Designing an antibody Fv against ribosomal protein L13

The target is 50S ribosomal protein L13 from the Parcubacteria group: MEPAHITIDATGKSMGRLATQVVRVLLGKHTPEYKRNLQQVCPLVSIEHIDAVRFTGKKLSQKVYRYHTGYMGHLKEIKVKALFAAKPSAVFMHTIRGMLPKNNQRDKLLKNIIFT

The starting Fv has heavy (H:) and light (L:) chains, each numbered sequentially: VH: QVQLVQSGAEVKKPGSSVKVSCKASGYTFKNSLFHWVRQAPGQGLEWMGIIIVRSDSAYYNQRFKGRVTITADESTSTAYMELSSLRSEDTAVYYCARSSVYRPYELYWGQGTLVTVSS VL: DIVMTQTPLSLSVTPGQPASISCRSSQSVLNSNGKTYLHWYLQKPGQSPQLLIYKVSNRASGVPDRFSGSGSGTDFTLKISRVEAEDVGVYYCMQQLNYLLTFGQGTKLEIK

Here is the predicted structure of the unmutated complex.
């Protein structure tokens, strides 16, 4: 067993690079357990200054999230650029969720991301 | 204001198990990290393990060889530590210590629970 | 496993005199974020441990300024500029790099 508490300063980092770093930590790819195909550690990841992360890429300004509201509700859209301006952590969490394996541990790993 | 109240002292026979409780006051129980630390008479502090309540993930000191189980019950805001196959050298005061995931280095300690293992 | 070694294990001090306690880790406790999670606790007789110094040199709330911490890498020091009767107890250094709390053996401070 090897628990981990990792603190990462998001200041000046691109969203994509930060997400890659966090995914690697969450999956434990740098640990001896992973390299030996052992059960992965579920760390606690604290992200400082998510509001100072760089949101780069031309396609990002055009990207939207789509979702449904309520019972037989209307299709809603939110431009990712606008969501990032209001709540950058929500954009980051959406990005991380899409990068993690779709298995029964994904939600557990996501619960271990803390924004400070 | 965070308060930790541990269950009362226990006297146990070798080979049995003990389960110590740690009730936390506060609406932020899900954001808690609970450590368990023991102190044998006249000895120093020994870390036993941790639970991250929000993910229900527990991690243990390997020196206990799988004898320790740490759990949390959100409905009662209570963390538990169970130590099995008790030996006389397990006689100690058992502390719970809590921190928040937002300030994980700031520990608040319970009053301690004396567990005495004797035949 | 990180091993924390304290020296001395026992200290007898005349009131008003300074005291110094060393703590050495078997490996660096520096986090990748540049912060060092090395803390000092005081356990007064019959009480739970209480935080004195966090992250090497920061005094916890309510801790008198006669307590100071310093160090880097693997070597850390707690100093008490003038020991008072209320300072009696056992002092522990603790590292918290990866959730794994590792305590030094403790230093018992007594008044001569």
């Amino acid at each position: 067993m090897e628990p981990a508490h990792i603190t990462i300063d998001a200041t000046g980092k691109s969203m994509g690079r930060l997400a890659t770093q966090v995914v690697r930590v969450l999956l434990g790819k740098h640990t001896p357990e992973y390299k030996r195909n052992l059960q992965q550690v579920c760390p606690l990841v604290s992200i400082e200054h998510i509001d100072a992360v760089r949101f780069t890429g031309k396609k990002l300004s055009q990207k939207v999230y789509r979702y449904h509201t309520g019972y037989m509700g209307h299709l809603k859209e939110i431009k990712v650029k606008a969501l990032f301006a209001a709540k950058p952590s929500a954009v980051f969490m959406h990005t991380i969720r899409g990068m993690l394996p779709k298995n029964n541990q994904r939600d557990k790993l996501l619960k271990n991301i803390i924004f400070t | 204001q965070v308060q930790l109240v541990q269950s009362g002292a226990e006297v146990k026979k070798p080979g049995s198990s003990v389960k110590v409780s740690c009730k936390a006051s506060g609406y932020t129980f899900k954001n808690s990290l609970f450590h368990w630390v023991r102190q044998a008479p006249g000895q120093g502090l020994e870390w036993m393990g941790i639970i991250i309540v929000r993910s229900d993930s527990a991690y243990y000191n390997q020196r206990f060889k799988g004898r320790v189980t740490i759990t949390a019950d959100e409905s009662t805001s209570t963390a538990y530590m169970e130590l099995s196959s008790l030996r006389s050298e397990d006689t100690a005061v058992y502390y719970c210590a809590r921190s928040s995931v937002y300030r994980p280095y700031e520990l608040y300690w319970g009053q301690g629970t004396l567990v005495t293992v004797s035949s | 496993d990180i091993v924390m070694t304290q020296t001395p294990l026992s200290l007898s001090v005349t009131p008003g005199q300074p005291a110094s306690i060393s703590c050495r880790s078997s490996q660096s406790v520096l986090n990748s974020n540049g912060k060092t999670y090395l803390h000092w606790y005081l356990q007064k007789p019959g009480q739970s441990p209480q935080l004195l110094i966090y992250k090497v040199s920061n005094r916890a709330s309510g801790v008198p300024d006669r307590f100071s911490g310093s160090g880097s890498g693997t070597d850390f020091t707690l100093k008490i500029s003038r020991v008072e009767a209320e300072d009696v107890g056992v002092y522990y250094c603790m590292q918290q790099l990866n959730y794994l709390l590792t305590f030094g053996q403790g230093t018992k401070l007594e008044i001569k």

All structures and effects on binding described here are computed rather than measured.

What does H:Y59->L/L:N33->Q do to the starting design? The pair is strongly disfavored by the calculation, so the start remains the incumbent, the best design so far. H:Y59 lies against target P3, V41 and C42 and hydrogen-bonds to the C42 backbone, while L:N33 rests on T7 (target residues carry no prefix). Leucine lacks tyrosine's ring and hydroxyl, a plausible cost, but the variant cannot be placed reliably and either substitution could be responsible.

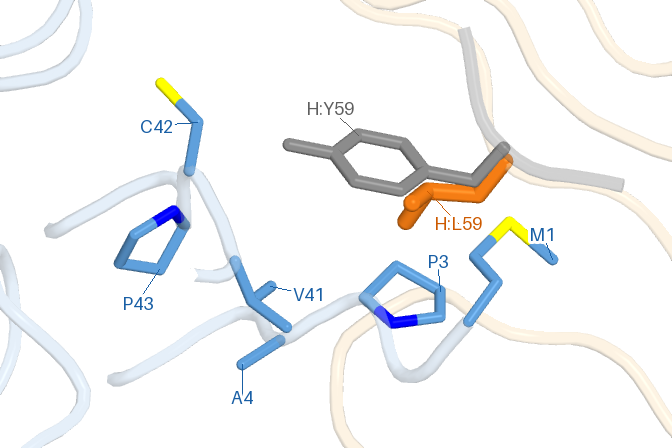
H:Y59->L is laid onto the earlier pose, with the old side chain gray, the new one orange and target residues, including P3, V41 and C42, blue. Dashes in these pictures mark polar contacts in a single prediction; the text counts only contacts that most of the models share.

How does H:V101->M/L:N31->D/L:Y99->Q fare? The calculation strongly favors it, and all three substitutions are carried forward. H:M101 covers L44 and I114 as valine did. L:N31 grazed H5 and T7, and aspartate grazes only T7. L:Y99 lay against A4, H5 and L44 and hydrogen-bonded to the A4 backbone, whereas the slimmer glutamine touches just H5. These thinner contacts do not readily explain the gain.

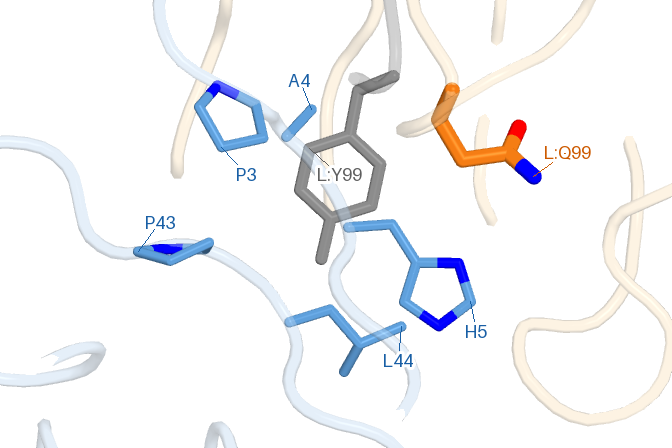
L:Y99->Q is shown beside target A4, H5 and L44.

What follows from H:A58->T/H:Y102->T? This trial is strongly disfavored, and the incumbent stays. H:A58 only brushes V41, while H:Y102 leans on I114. A short threonine may be unable to cover that hydrophobic side chain as a ring does, though the variant yields no dependable pose to check.

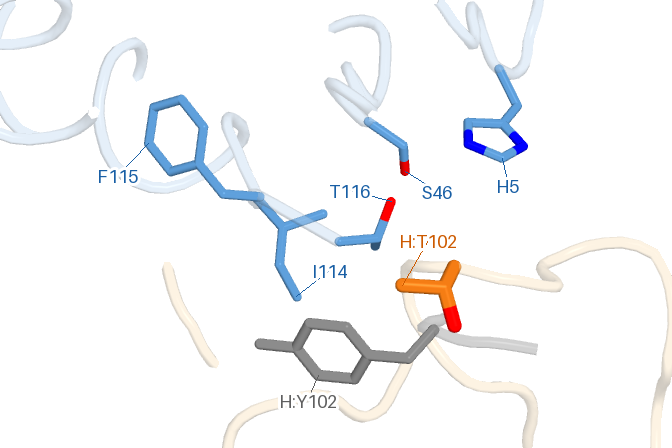
H:Y102->T appears with target H5, S46 and I114.

How does the calculation judge H:R54->V/H:S55->L/H:S57->V, all in CDR-H2? It strongly disfavors the set. In the incumbent, H:R54 lies against K111, H:S55 hydrogen-bonds to N112 and H:S57 touches V41. The variant docks differently: H:V54 meets R24 and V25, H:L55 meets I8, Q21 and V25, and H:V57 has no lasting partner. Making this polar loop hydrophobic appears to draw it toward another patch.

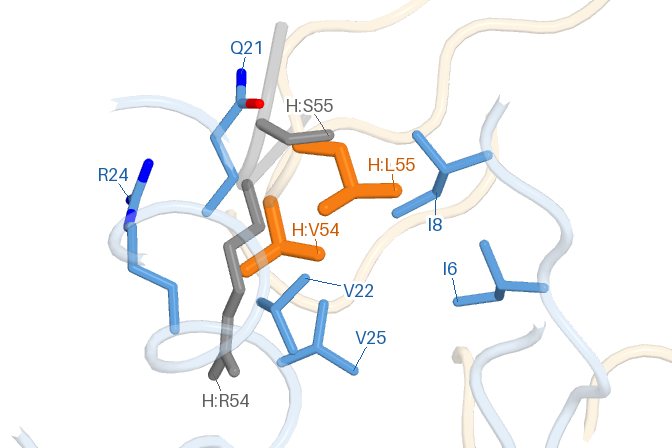
H:R54->V/H:S55->L is shown near target I8, Q21, R24 and V25, with the old binder laid onto the new pose.

What comes of H:K30->T/H:M101->V? The pair is favored and becomes the incumbent. The restored H:V101 touches L44 and I114 just as methionine did, and neither residue at H:30 holds a steady contact. In the starting model H:K30 sat near the likewise positive K111, so threonine may ease repulsion, but its effect cannot be separated from valine's.

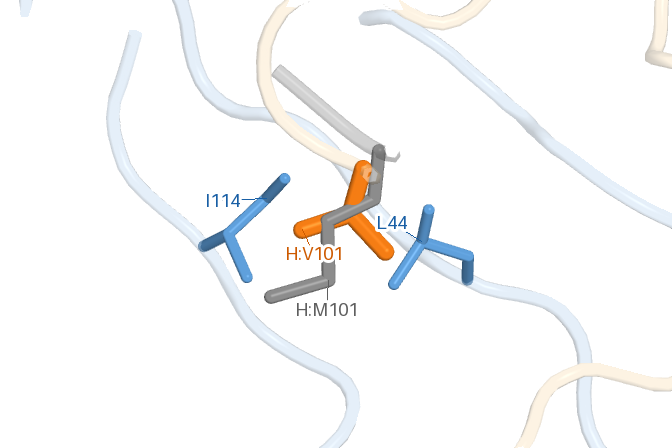
H:M101->V is shown with target L44 and I114.

Where does H:V101->I/L:V29->Y/L:Q99->N lead? It is heavily disfavored by the calculation. Isoleucine keeps the L44 and I114 contacts, L:29 stays clear of the target, and L:N99 still touches H5, adding a hydrogen bond to it. Elsewhere, however, H:W47 loses M1 and L:N33 no longer rests against E48. The bulky tyrosine or the shorter amide may disturb how the Fv sits.

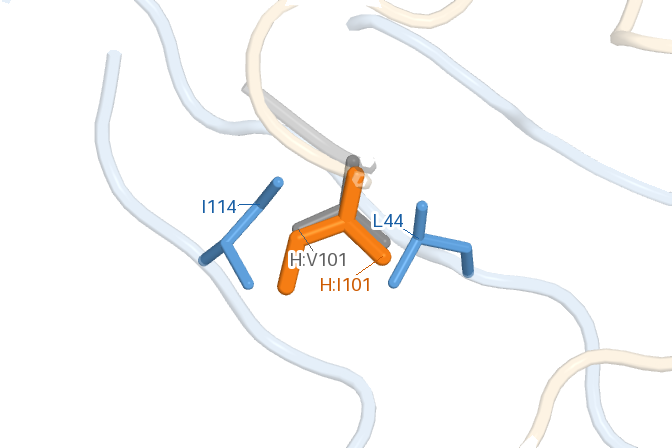
H:V101->I appears beside target L44 and I114.

What is the effect of H:R54->L/H:S55->E? The calculation strongly disfavors it. H:R54 hydrogen-bonds to the K111 backbone, and H:S55 sits against K108 while bonding to N112. A leucine side chain cannot donate a hydrogen bond, and glutamate may be too long for serine's place despite the nearby lysines. Without a trustworthy pose for the variant, both ideas remain inferences.

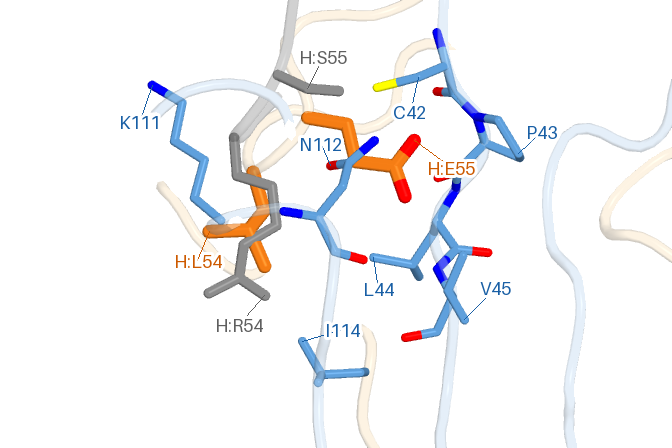
H:R54->L/H:S55->E is laid onto the earlier pose near target K111, N112 and I114.

How about H:S55->Q/L:Q99->I? This pair is also strongly disfavored. At stake are the contacts of H:S55 with K108 and N112 and of L:Q99 with H5, and the model cannot say what replaces them. Leucine, glutamate and glutamine at H:55 have now all appeared in disfavored designs, suggesting a need for a small side chain, though none was tested alone.

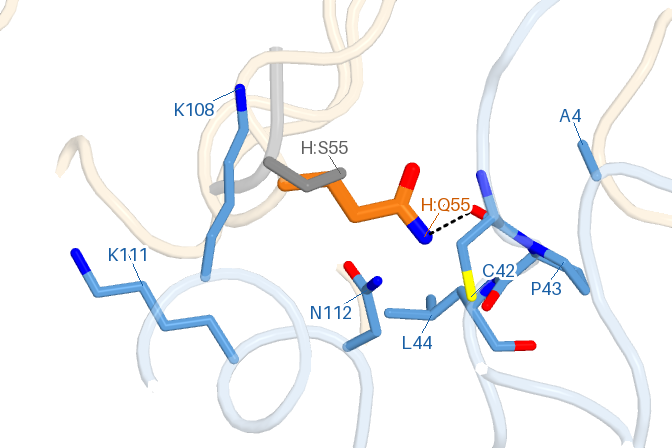
H:S55->Q is shown with target K108, K111 and N112.

What happens with H:R103->N/L:N33->T? The calculation favors it, and both substitutions join the incumbent. Neither residue at H:103 engages the target steadily. L:N33 touched T7 and E48 and hydrogen-bonded to E48, whereas threonine keeps only T7. Shedding a positive charge might help against a lysine-rich target, but the contacts themselves offer no explanation.

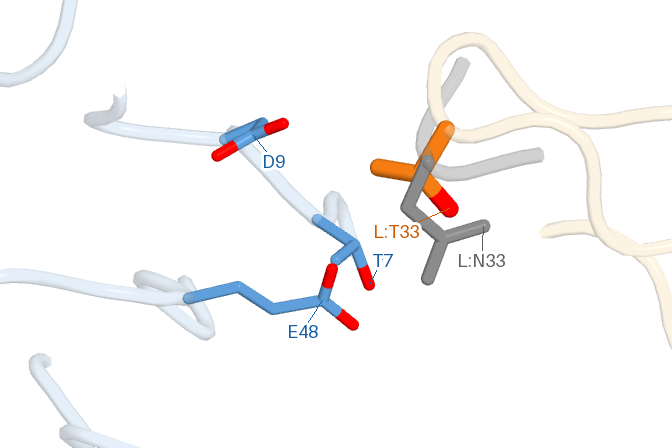
L:N33->T appears with target T7, D9 and E48.

How does H:L33->E/L:L100->Q compare? It is strongly disfavored. H:33 trades hydrophobic contact with L44 for a hydrogen bond to H5, while L:Q100 stays on M1 and adds a bond to the E2 backbone. H:I52 moves from P43 to A4, and H:S55 loses its bond to N112. The new polar contacts apparently fail to repay these losses.

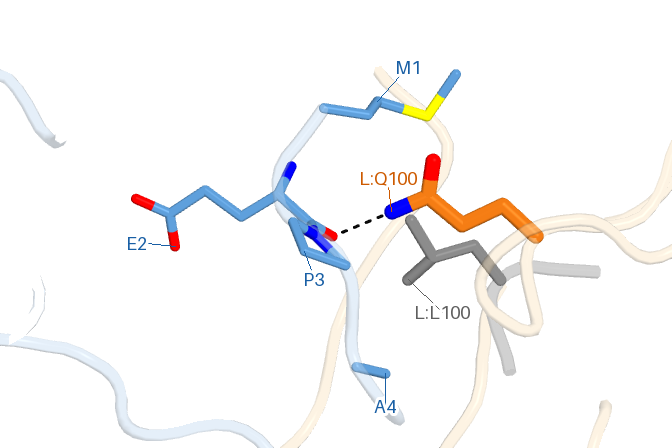
L:L100->Q is shown beside target M1, E2, P3 and A4.

What do two glycines, H:D56->G/L:N98->G, bring? The calculation is essentially indifferent, and the incumbent is kept. H:56 gives up only a glancing touch on K108. L:G98 loses contact with P3, which L:L100 picks up, and retains the backbone hydrogen bonds with A4 and H5. Those bonds need no side chain, which may explain the tolerance.

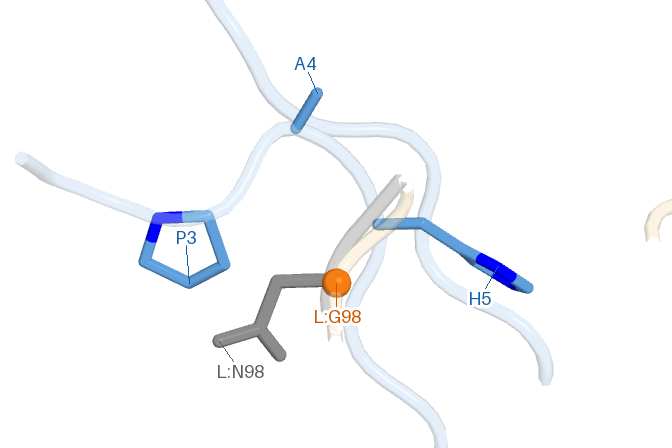
L:N98->G appears with target P3, A4 and H5.

What results from L:L30->Q/L:S32->D/L:T33->N in CDR-L1? The set is neither favored nor disfavored, and is not carried forward. L:30 has no stable contact either way. The hydrogen bond from L:S32 to the T7 backbone disappears, but L:N33 makes one where threonine simply rested on T7, so the changes may offset each other.

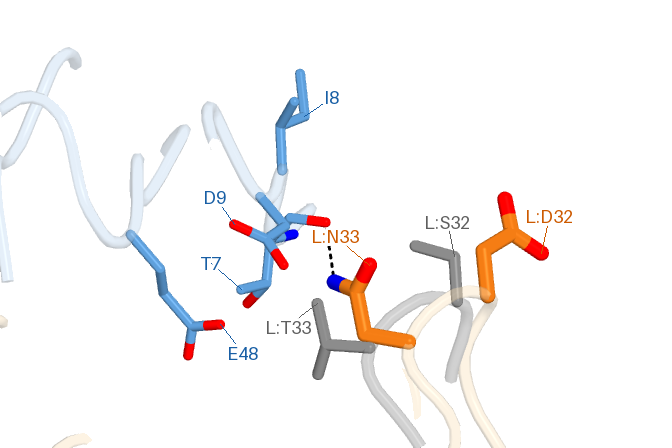
L:S32->D/L:T33->N is shown near target T7, I8, D9 and E48.

What if two starting residues return, in H:T30->K/L:Q99->Y? The calculation strongly disfavors the reversal. H:30 still has no firm partner, but L:Y99 lies on A4 and V41 where glutamine touched H5. The Fv shifts, parting H:I52 from P43 and H:Y59 from P3 and breaking the bond from H:S57 to the C42 backbone. The larger ring may unseat CDR-H2, although the restored charge could contribute.

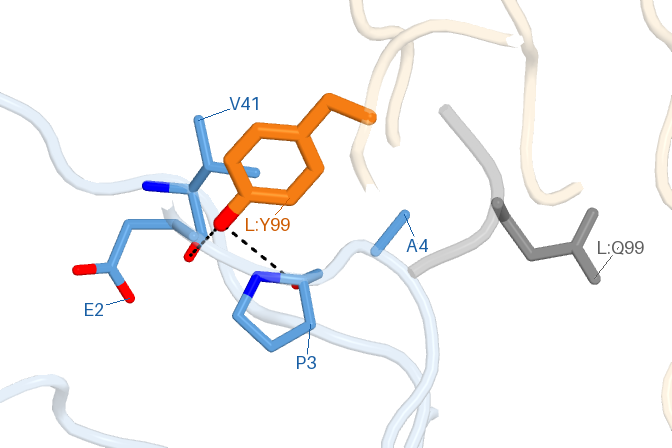
L:Q99->Y is shown near target P3, A4 and V41, with the old binder laid onto the new pose.

How is H:V101->I/L:S32->E received? It comes out about level, leaving the incumbent in place. Isoleucine again covers L44 and I114, while L:E32 gives up serine's bond to the T7 backbone and merely skims Q21. That bond seems dispensable, and the earlier setback involving H:I101 more likely came from the accompanying light-chain substitutions.

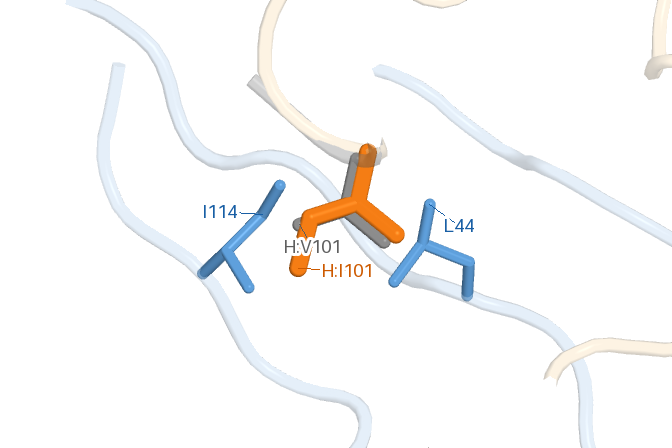
H:V101->I is drawn with target L44 and I114.

What does L:V56->E/L:N98->Y do? It is strongly disfavored by the calculation. L:56 makes no persistent contact before or after. L:Y98 still touches P3 but loses the backbone hydrogen bonds with A4 and H5. Since glycine kept those bonds and was tolerated, a bulky ring plausibly disrupts the pairing, though the new charge at L:56 may also matter.

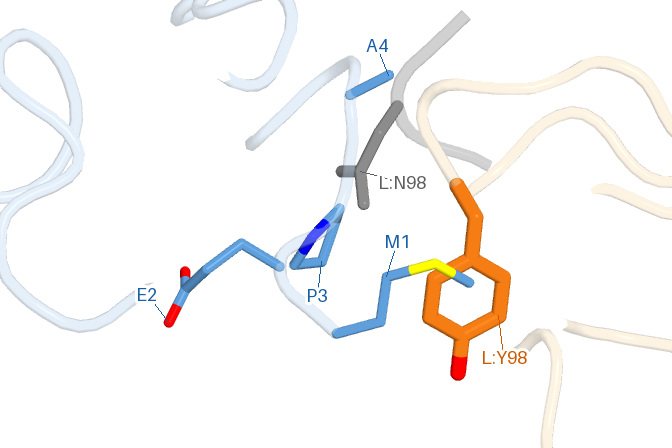
L:N98->Y is shown near target M1, E2, P3 and A4, with the old binder laid onto the new pose.

How does H:A58->T/H:V101->L/H:Y102->T turn out? The calculation disfavors it by a wide margin. Leucine maintains contact with L44 and I114, but H:T58 loses a faint touch on V41 and H:T102 no longer reaches I114. A new backbone hydrogen bond from H:S55 to K108 and contact between L:T33 and E48 do not compensate. Losing the tyrosine ring is the likeliest cause, but that substitution always comes with H:A58->T.

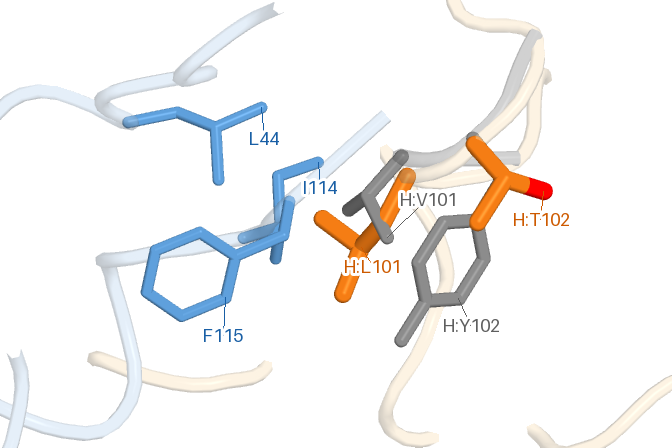
H:V101->L/H:Y102->T appears with target L44, I114 and F115.

The best design overall, strongly favored over the start and with a confidently predicted interface, carries H:K30->T/H:R103->N/L:N31->D/L:N33->T/L:Y99->Q: VH: QVQLVQSGAEVKKPGSSVKVSCKASGYTFTNSLFHWVRQAPGQGLEWMGIIIVRSDSAYYNQRFKGRVTITADESTSTAYMELSSLRSEDTAVYYCARSSVYNPYELYWGQGTLVTVSS VL: DIVMTQTPLSLSVTPGQPASISCRSSQSVLDSTGKTYLHWYLQKPGQSPQLLIYKVSNRASGVPDRFSGSGSGTDFTLKISRVEAEDVGVYYCMQQLNQLLTFGQGTKLEIK

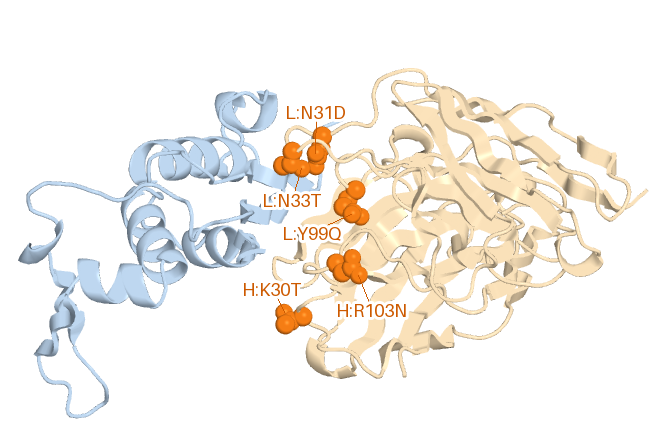
The final complex has the target in pale blue and the binder in pale orange, with side chains that differ from the start as orange spheres.

The predictions favor a binder that covers target L44 and I114 with hydrophobic side chains: leucine at H:33, isoleucine at H:52, valine or isoleucine at H:101 and tyrosine at H:102. Beside that patch they favor a hydrogen-bonding CDR-H2, with H:R54 reaching the K111 backbone, a small H:S55 meeting N112, and H:S57 and H:Y59 bonding to the C42 backbone.

Along the target's N-terminal stretch, the favored arrangement has H:W47 and L:L100 on M1, a compact L:98 whose backbone pairs with A4 and H5, and glutamine at L:99 joining H:P104 and H:Y105 around H5. L:K35 adds a salt bridge to E48, while L:32 and L:33 near T7 seem more forgiving. Because the substitutions come in groups, each single preference is an inference. Taken together, the predictions argue against bulky rings at L:98 or L:99, larger residues at H:55, a hydrophobic CDR-H2 tip, a charge at H:33 and removal of the tyrosine at H:59 or H:102.